Q: The target is a DUF4314 domain-containing protein from Bacillota.

Target sequence: MKLPSKEKLEYLRSFYARGRIVVLGEMKDAQAPPPGTYGEIQGVDDAGNILVRWDNGSCLSLILDVDTFFIVKHRPEDIGK

Starting minibinder sequence: MIRTYKRRDEDGNEYILNIFDEDPDNPWYHLIYIDKDGNSVPLSKPLGRKLSDAEADEILRKAGKAAKKLIKEYVEAQ

Backbone model:
Amino acid sequence: MKLPSKEKLEYLRSFYARGRIVVLGEMKDAQAPPPGTYGEIQGVDDAGNILVRWDNGSCLSLILDVDTFFIVKHRPEDIGK
Amino acid sequence: MIRTYKRRDEDGNEYILNIFDEDPDNPWYHLIYIDKDGNSVPLSKPLGRKLSDAEADEILRKAGKAAKKLIKEYVEAQ
Repeated sequence: MKLPSKEKLEYLRSFYARGRIVVLGEMKDAQAPPPGTYGEIQGVDDAGNILVRWDNGSCLSLILDVDTFFIVKHRPEDIGK
Repeated sequence: MIRTYKRRDEDGNEYILNIFDEDPDNPWYHLIYIDKDGNSVPLSKPLGRKLSDAEADEILRKAGKAAKKLIKEYVEAQ
């Protein structure tokens, strides 16, 4: 598998910055969180995959041109505590 | 080096297409669809070749439709 160029990684790391909130659409992994799970971007690894800390406890990465996900401004307001 | 195309549709949604095709070994694009509420759908796809301006325009139009459907399905539906 060929690693992304430095230019691609710099672009991806700038766009997919740590702290951005994502919502999972679809992920082809047996351990994938359910669709609609929220998570927070932690960074981008050297393979160009997006590191996410999912609210269900998972740390599975997003594969940019395979998985479906959304960037949102914030999690739903006050989902109970 | 990055070619950027921007469109706004009649509903106020924004489409941004960044094309990276100077490297013949790894051409690709990154599409960002931003709805009027600020939700965005990033899409990425490898390319087999450089794109003309007309081809980029077509990608922007087609990919924006797909992103709009996905937002409705996963975000606006609850």

All structures here are predicted, and binding outcomes are computed from them rather than measured.

What does Phe20→Val in the binder do?

A: Phe20, on the second strand, rests against target Tyr11. The substitution is predicted to diminish binding. Valine only grazes target Glu7, probably being too short to cover Tyr11, although binder Ile2 now meets that ring. The starting sequence remains the working design.

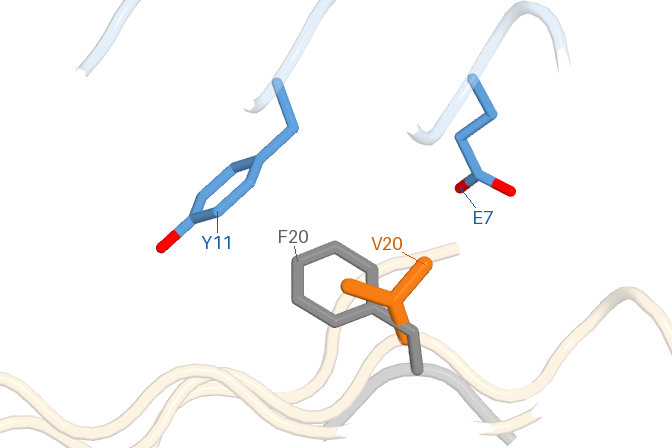
Phe20→Val near target Glu7 and Tyr11, with the old side chain gray, the new one orange and target residues blue. The close-ups each come from a single predicted structure, whose polar contacts are dashed; only those that persist from model to model count as bonds in the text.

Q: What about His30→Glu together with Pro42→Leu?

A: His30, on the third strand, hydrogen-bonds to target Tyr11 and Tyr16 and lies against both rings and Phe15. Pro42, on the fourth, contacts target Tyr16, Phe69 and Ile71. Computed binding drops sharply, and the binder cannot be placed reliably. A carboxylate may be unwelcome among these aromatics, or leucine may fit poorly, but the effects cannot be separated.

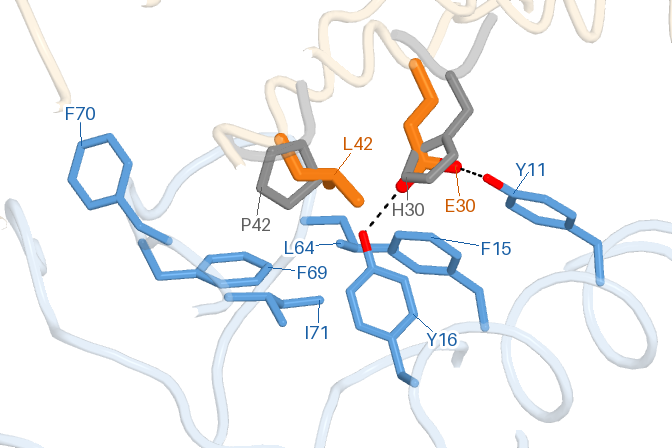
His30→Glu and Pro42→Leu, with target Tyr11, Phe15, Tyr16, Phe69 and Ile71.

Q: How does Tyr74→Phe fare?

A: Tyr74, on the binder's helix, touches target Gly25 and Phe70. This substitution is predicted to be beneficial and enters the working design. Phenylalanine keeps target Phe70 and exchanges Gly25 for Val23 and Val72. Without its hydroxyl, the ring presumably settles more easily into this nonpolar patch.

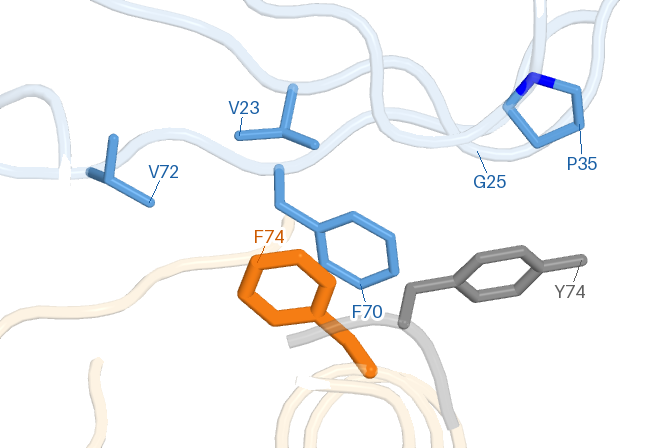
Tyr74→Phe, with target Val23, Gly25, Phe70 and Val72.

Q: And Trp28→Tyr?

A: In the working design, Trp28 on the third strand leans on Lys8 and Leu12 of the target's helix. Predicted affinity is much lower. Tyrosine retains only Lys8, suggesting that the larger indole is needed to span both. Binder Phe74 also loses target Val72.

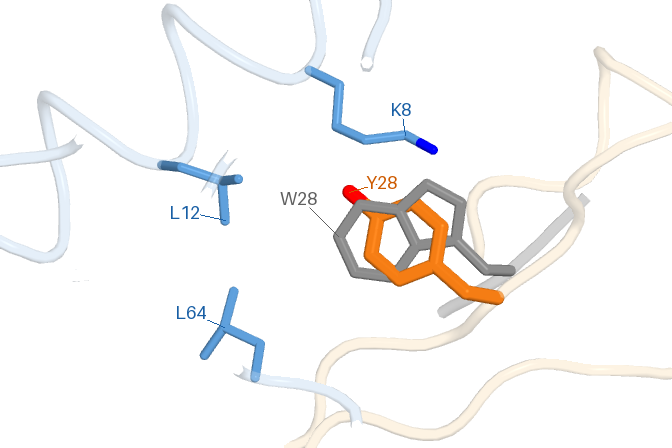
Trp28→Tyr, with target Lys8, Leu12 and Leu64.

Q: What happens with Phe20→Glu plus His30→Leu?

A: Both original residues touch target Tyr11, and His30 also engages Phe15 and Tyr16. Computed binding goes down. Glu20 hydrogen-bonds to target Ser5 but sits near the similarly charged Glu7. Leu30 touches only Tyr11 and cannot make histidine's hydrogen bonds. Either change could be responsible, and new contacts from binder Ile32 to target Tyr11 and binder Pro42 to target Leu64 do not compensate.

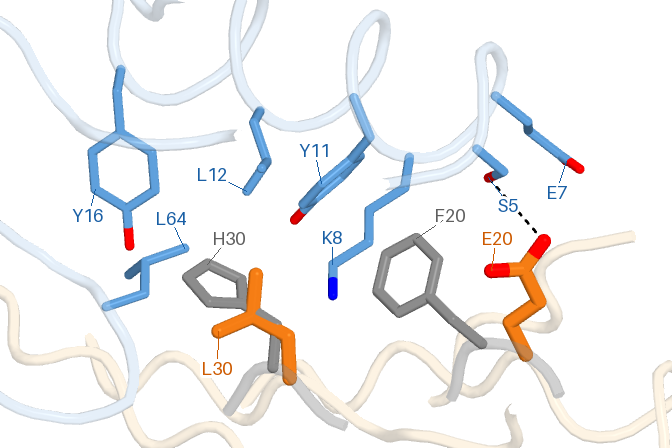
Phe20→Glu and His30→Leu, with target Ser5, Glu7, Tyr11 and Tyr16.

Q: What does Phe74→Met do?

A: Phe74 sits against target Val23, Phe70 and Val72. The substitution is predicted to be strongly deleterious. Methionine holds the first two but loses Val72, which binder Asn39 now touches. A flexible chain probably fills this patch less well than a flat, rigid ring.

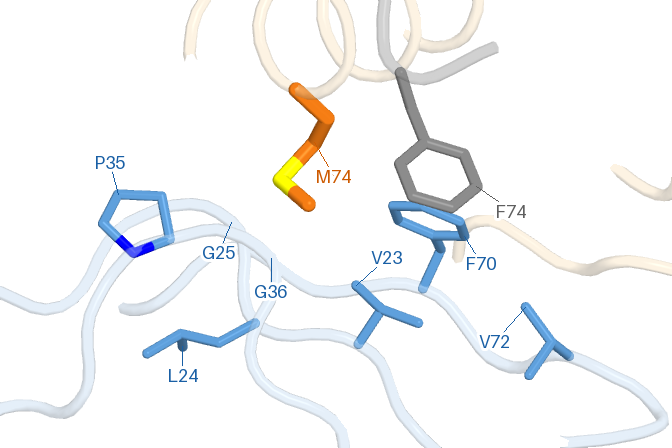
Phe74→Met, with target Val23, Phe70 and Val72.

Q: How about His30→Arg?

A: His30 lies among target Tyr11, Phe15 and Tyr16, hydrogen-bonding to both tyrosines. Predicted affinity falls steeply. The modelled complex is too uncertain to assign new contacts. The site plausibly needs a compact polar ring, which the long, charged arginine cannot mimic.

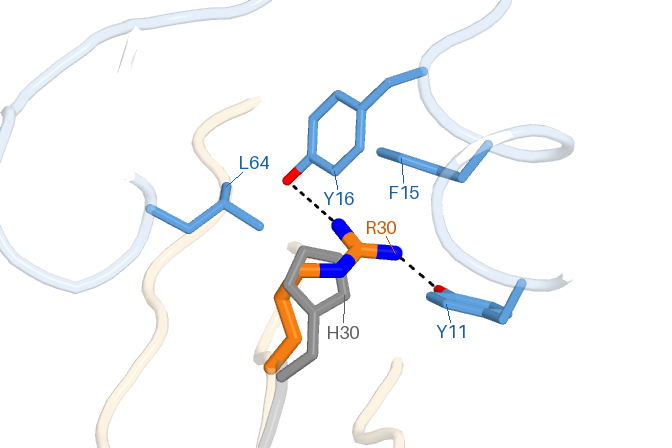
His30→Arg, with target Tyr11, Phe15, Tyr16 and Leu64.

Q: And the mutant combining Gly38→Tyr and Phe74→Asp?

A: Gly38, on the fourth strand, just brushes target Ile71 and Lys73, while Phe74 covers target Val23, Phe70 and Val72. The pair is predicted to diminish binding greatly. Tyr38 finds no consistent partner, and Asp74 keeps only Phe70. A charge on the nonpolar patch is a likely cost, though replacing glycine may also matter.

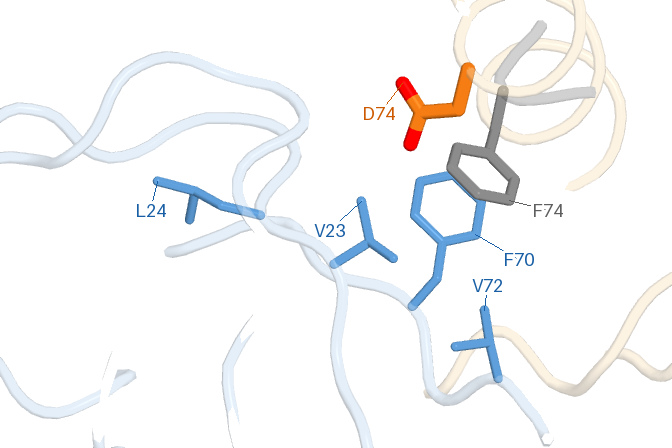
Phe74→Asp, with target Val23, Phe70 and Val72.

Q: What comes of Ile2→Tyr?

A: Ile2, in a binder loop, makes glancing contact with target Tyr11. Computed binding goes down. Tyrosine lies more fully against Tyr11, while binder Phe74 loses target Val72. Extra contact at one edge may come at the expense of fit elsewhere.

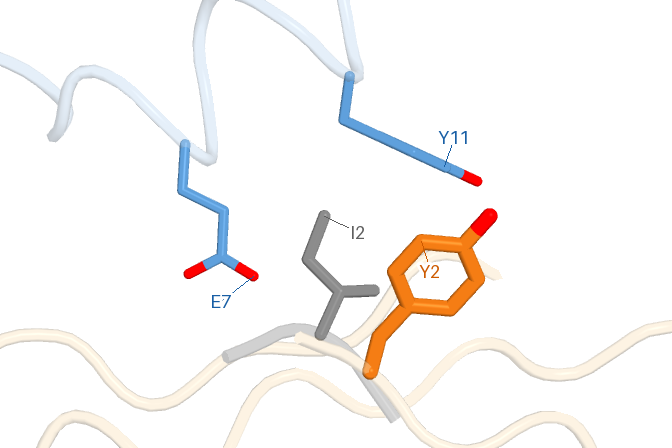
Ile2→Tyr, with target Glu7 and Tyr11.

Q: What about Ser40→Val?

A: Ser40 joins the binder's fourth strand to a target strand through a backbone hydrogen bond with target Ile71. The substitution is predicted to be deleterious. Valine preserves that bond and adds packing against the same residue, and binder Leu70 reaches target Phe69. However, binder Phe74 loses target Val72, so the added bulk may shift how the binder sits.

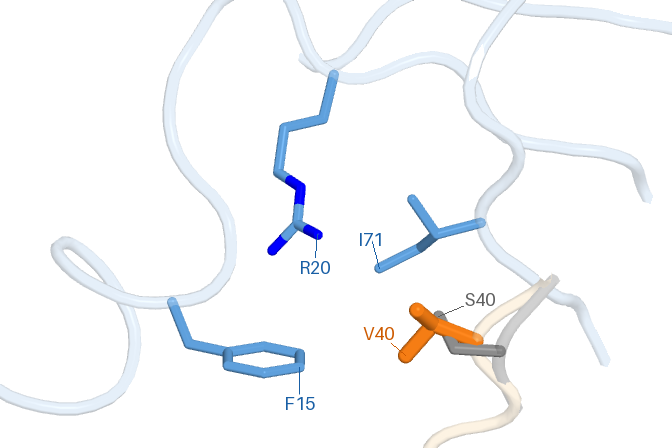
Ser40→Val, with target Phe15, Arg20 and Ile71.

Q: How does Phe20→Tyr turn out?

A: Phe20 contacts the ring of target Tyr11. Predicted affinity is far lower. Tyrosine lies against target Glu7 instead, and target Val72 passes from binder Phe74 to binder Val75. The hydroxyl seems to displace the ring, so being aromatic is apparently not enough here.

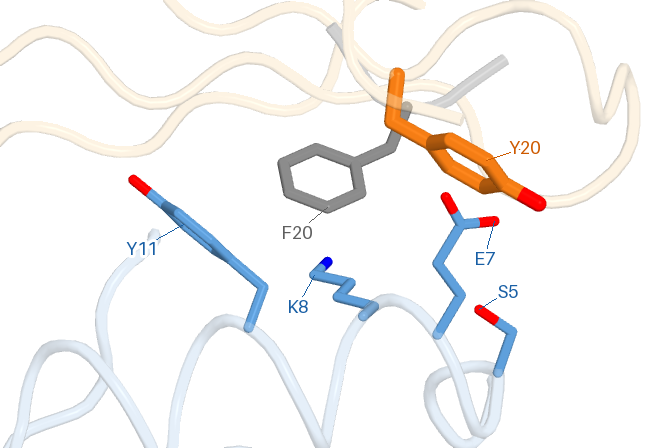
Phe20→Tyr, with target Ser5, Glu7, Lys8 and Tyr11.

Q: And Lys50→Pro with Ala66→Lys?

A: Lys50 is in a binder loop and Ala66 in its helix, and neither has a lasting contact with the target. Together the substitutions are predicted to boost binding, and both join Phe74 in the working design. The new residues also lack stable target partners, so contacts do not explain the gain. Proline might stiffen the loop, but neither substitution can be credited individually.

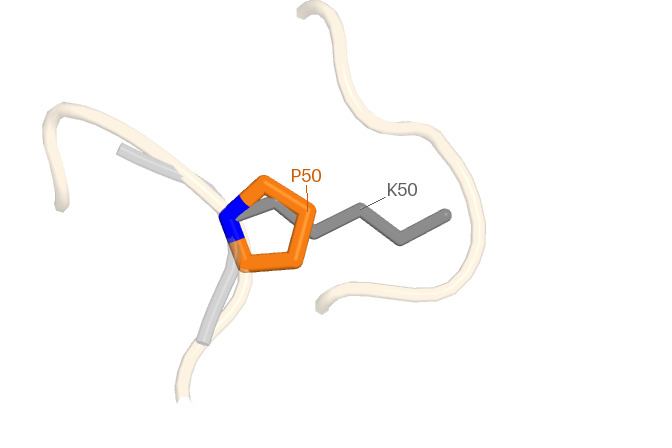
Lys50→Pro, with no target residue near enough to be drawn.

Q: What does Ile32→Val do?

A: Ile32, on the third strand, rests on target Phe15. The substitution is predicted to be neutral, and the working design keeps isoleucine. Valine makes the same contact, so the extra carbon appears dispensable.

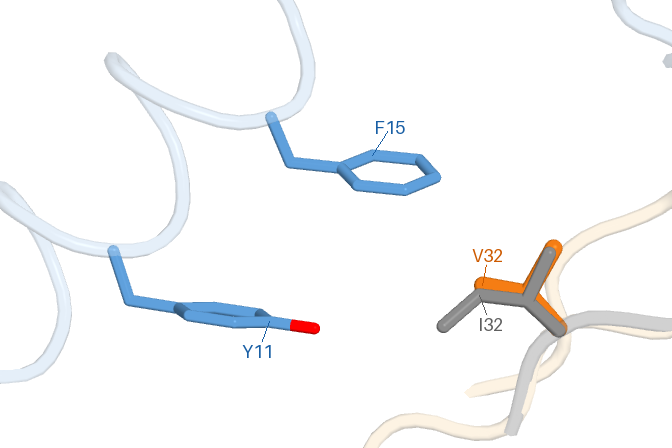
Ile32→Val, with target Tyr11 and Phe15.

Q: And Ile32→Tyr?

A: The starting point is again isoleucine against target Phe15. Computed binding goes down. Tyrosine still touches Phe15. Elsewhere, binder Trp28, Ser44 and Lys45 gain hydrogen bonds to target Asp65, while Ser44 leaves target Leu64. The bulkier ring may shift the sheet, and the new bonds may add little because they compete with water.

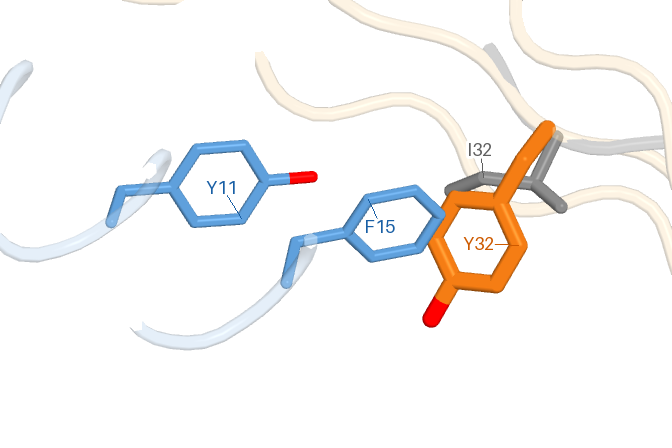
Ile32→Tyr, with target Tyr11 and Phe15.

Q: What happens with Leu70→Val?

A: Leu70, on the binder's helix, meets target Thr68 and Phe70. This mutant's predicted affinity is much lower. Valine keeps both partners, but binder Phe74 trades target Val72 for Tyr38, and binder Gln78 loses its hydrogen bond to that tyrosine. Valine is shorter and beta-branched, which suits helices less well, so it may alter how this helix lies.

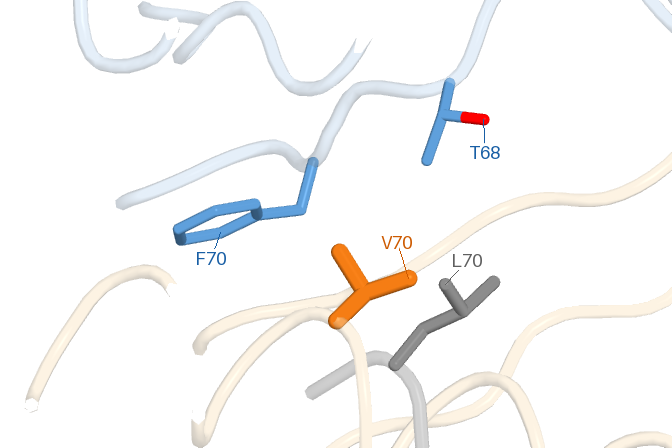
Leu70→Val, with target Thr68 and Phe70.

Q: How about Ile71→Leu in the binder?

A: In the working design, this helix residue only skims target Phe70. Computed binding goes up, and the substitution is kept. Leucine's contact is just as light, so it offers no explanation. Leucine's greater preference for helices is one possibility.

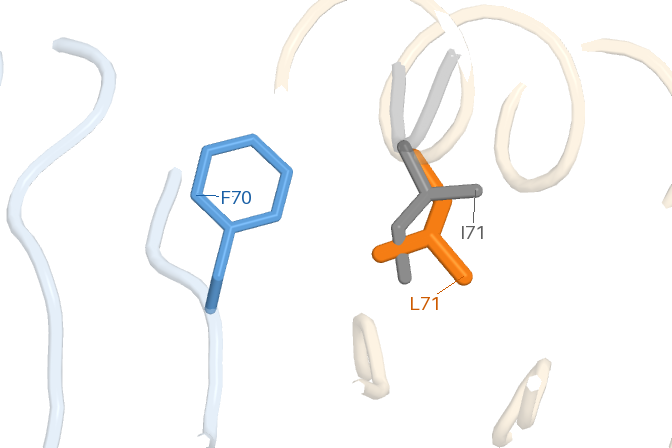
Binder Ile71→Leu, with target Phe70.

Q: Which design is best overall?

A: The one carrying Lys50→Pro, Ala66→Lys, Ile71→Leu and Tyr74→Phe. Its predicted binding is far better than that of the starting design, and its interface is modelled with confidence.

Final sequence: MIRTYKRRDEDGNEYILNIFDEDPDNPWYHLIYIDKDGNSVPLSKPLGRPLSDAEADEILRKAGKKAKKLLKEFVEAQ

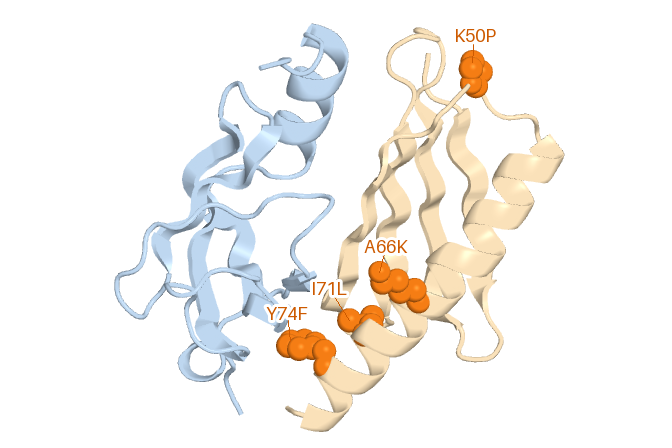
The final complex, with the target pale blue, the binder pale orange and side chains that differ from the start as orange spheres.

Q: What does this target want from a binder?

A: The predictions favor covering two neighboring surfaces. Around the target's helix, they favor binder His30 hydrogen-bonding to Tyr11 and Tyr16, binder Phe20 against Tyr11, and binder Trp28 spanning Lys8, Tyr11 and Leu12. Isoleucine or valine at binder position 32 suffices for target Phe15.

Along the target's strands, the favored design pairs the backbone of binder Ser40 with target Ile71, sets binder Val41 on target Phe70, and nestles binder Pro42 among target Tyr16, Phe69 and Ile71. The binder's helix does best with Leu70 on target Thr68 and Phe70, and Phe74 on target Val23, Phe70 and Val72. Binder Leu71 and the Pro50 and Lys66 pair are also favored, perhaps indirectly.

In the binder, the predictions argue against hydroxyls on the rings at 20 and 74, smaller or more flexible replacements at 20, 28, 70 and 74, tyrosine at 2 or 32, and valine at 40. They also disfavor arginine at 30 and, less certainly because those substitutions come in pairs, acidic residues at 20, 30 and 74. Preserving the fit of the aromatic rings appears to matter more than adding contacts around them.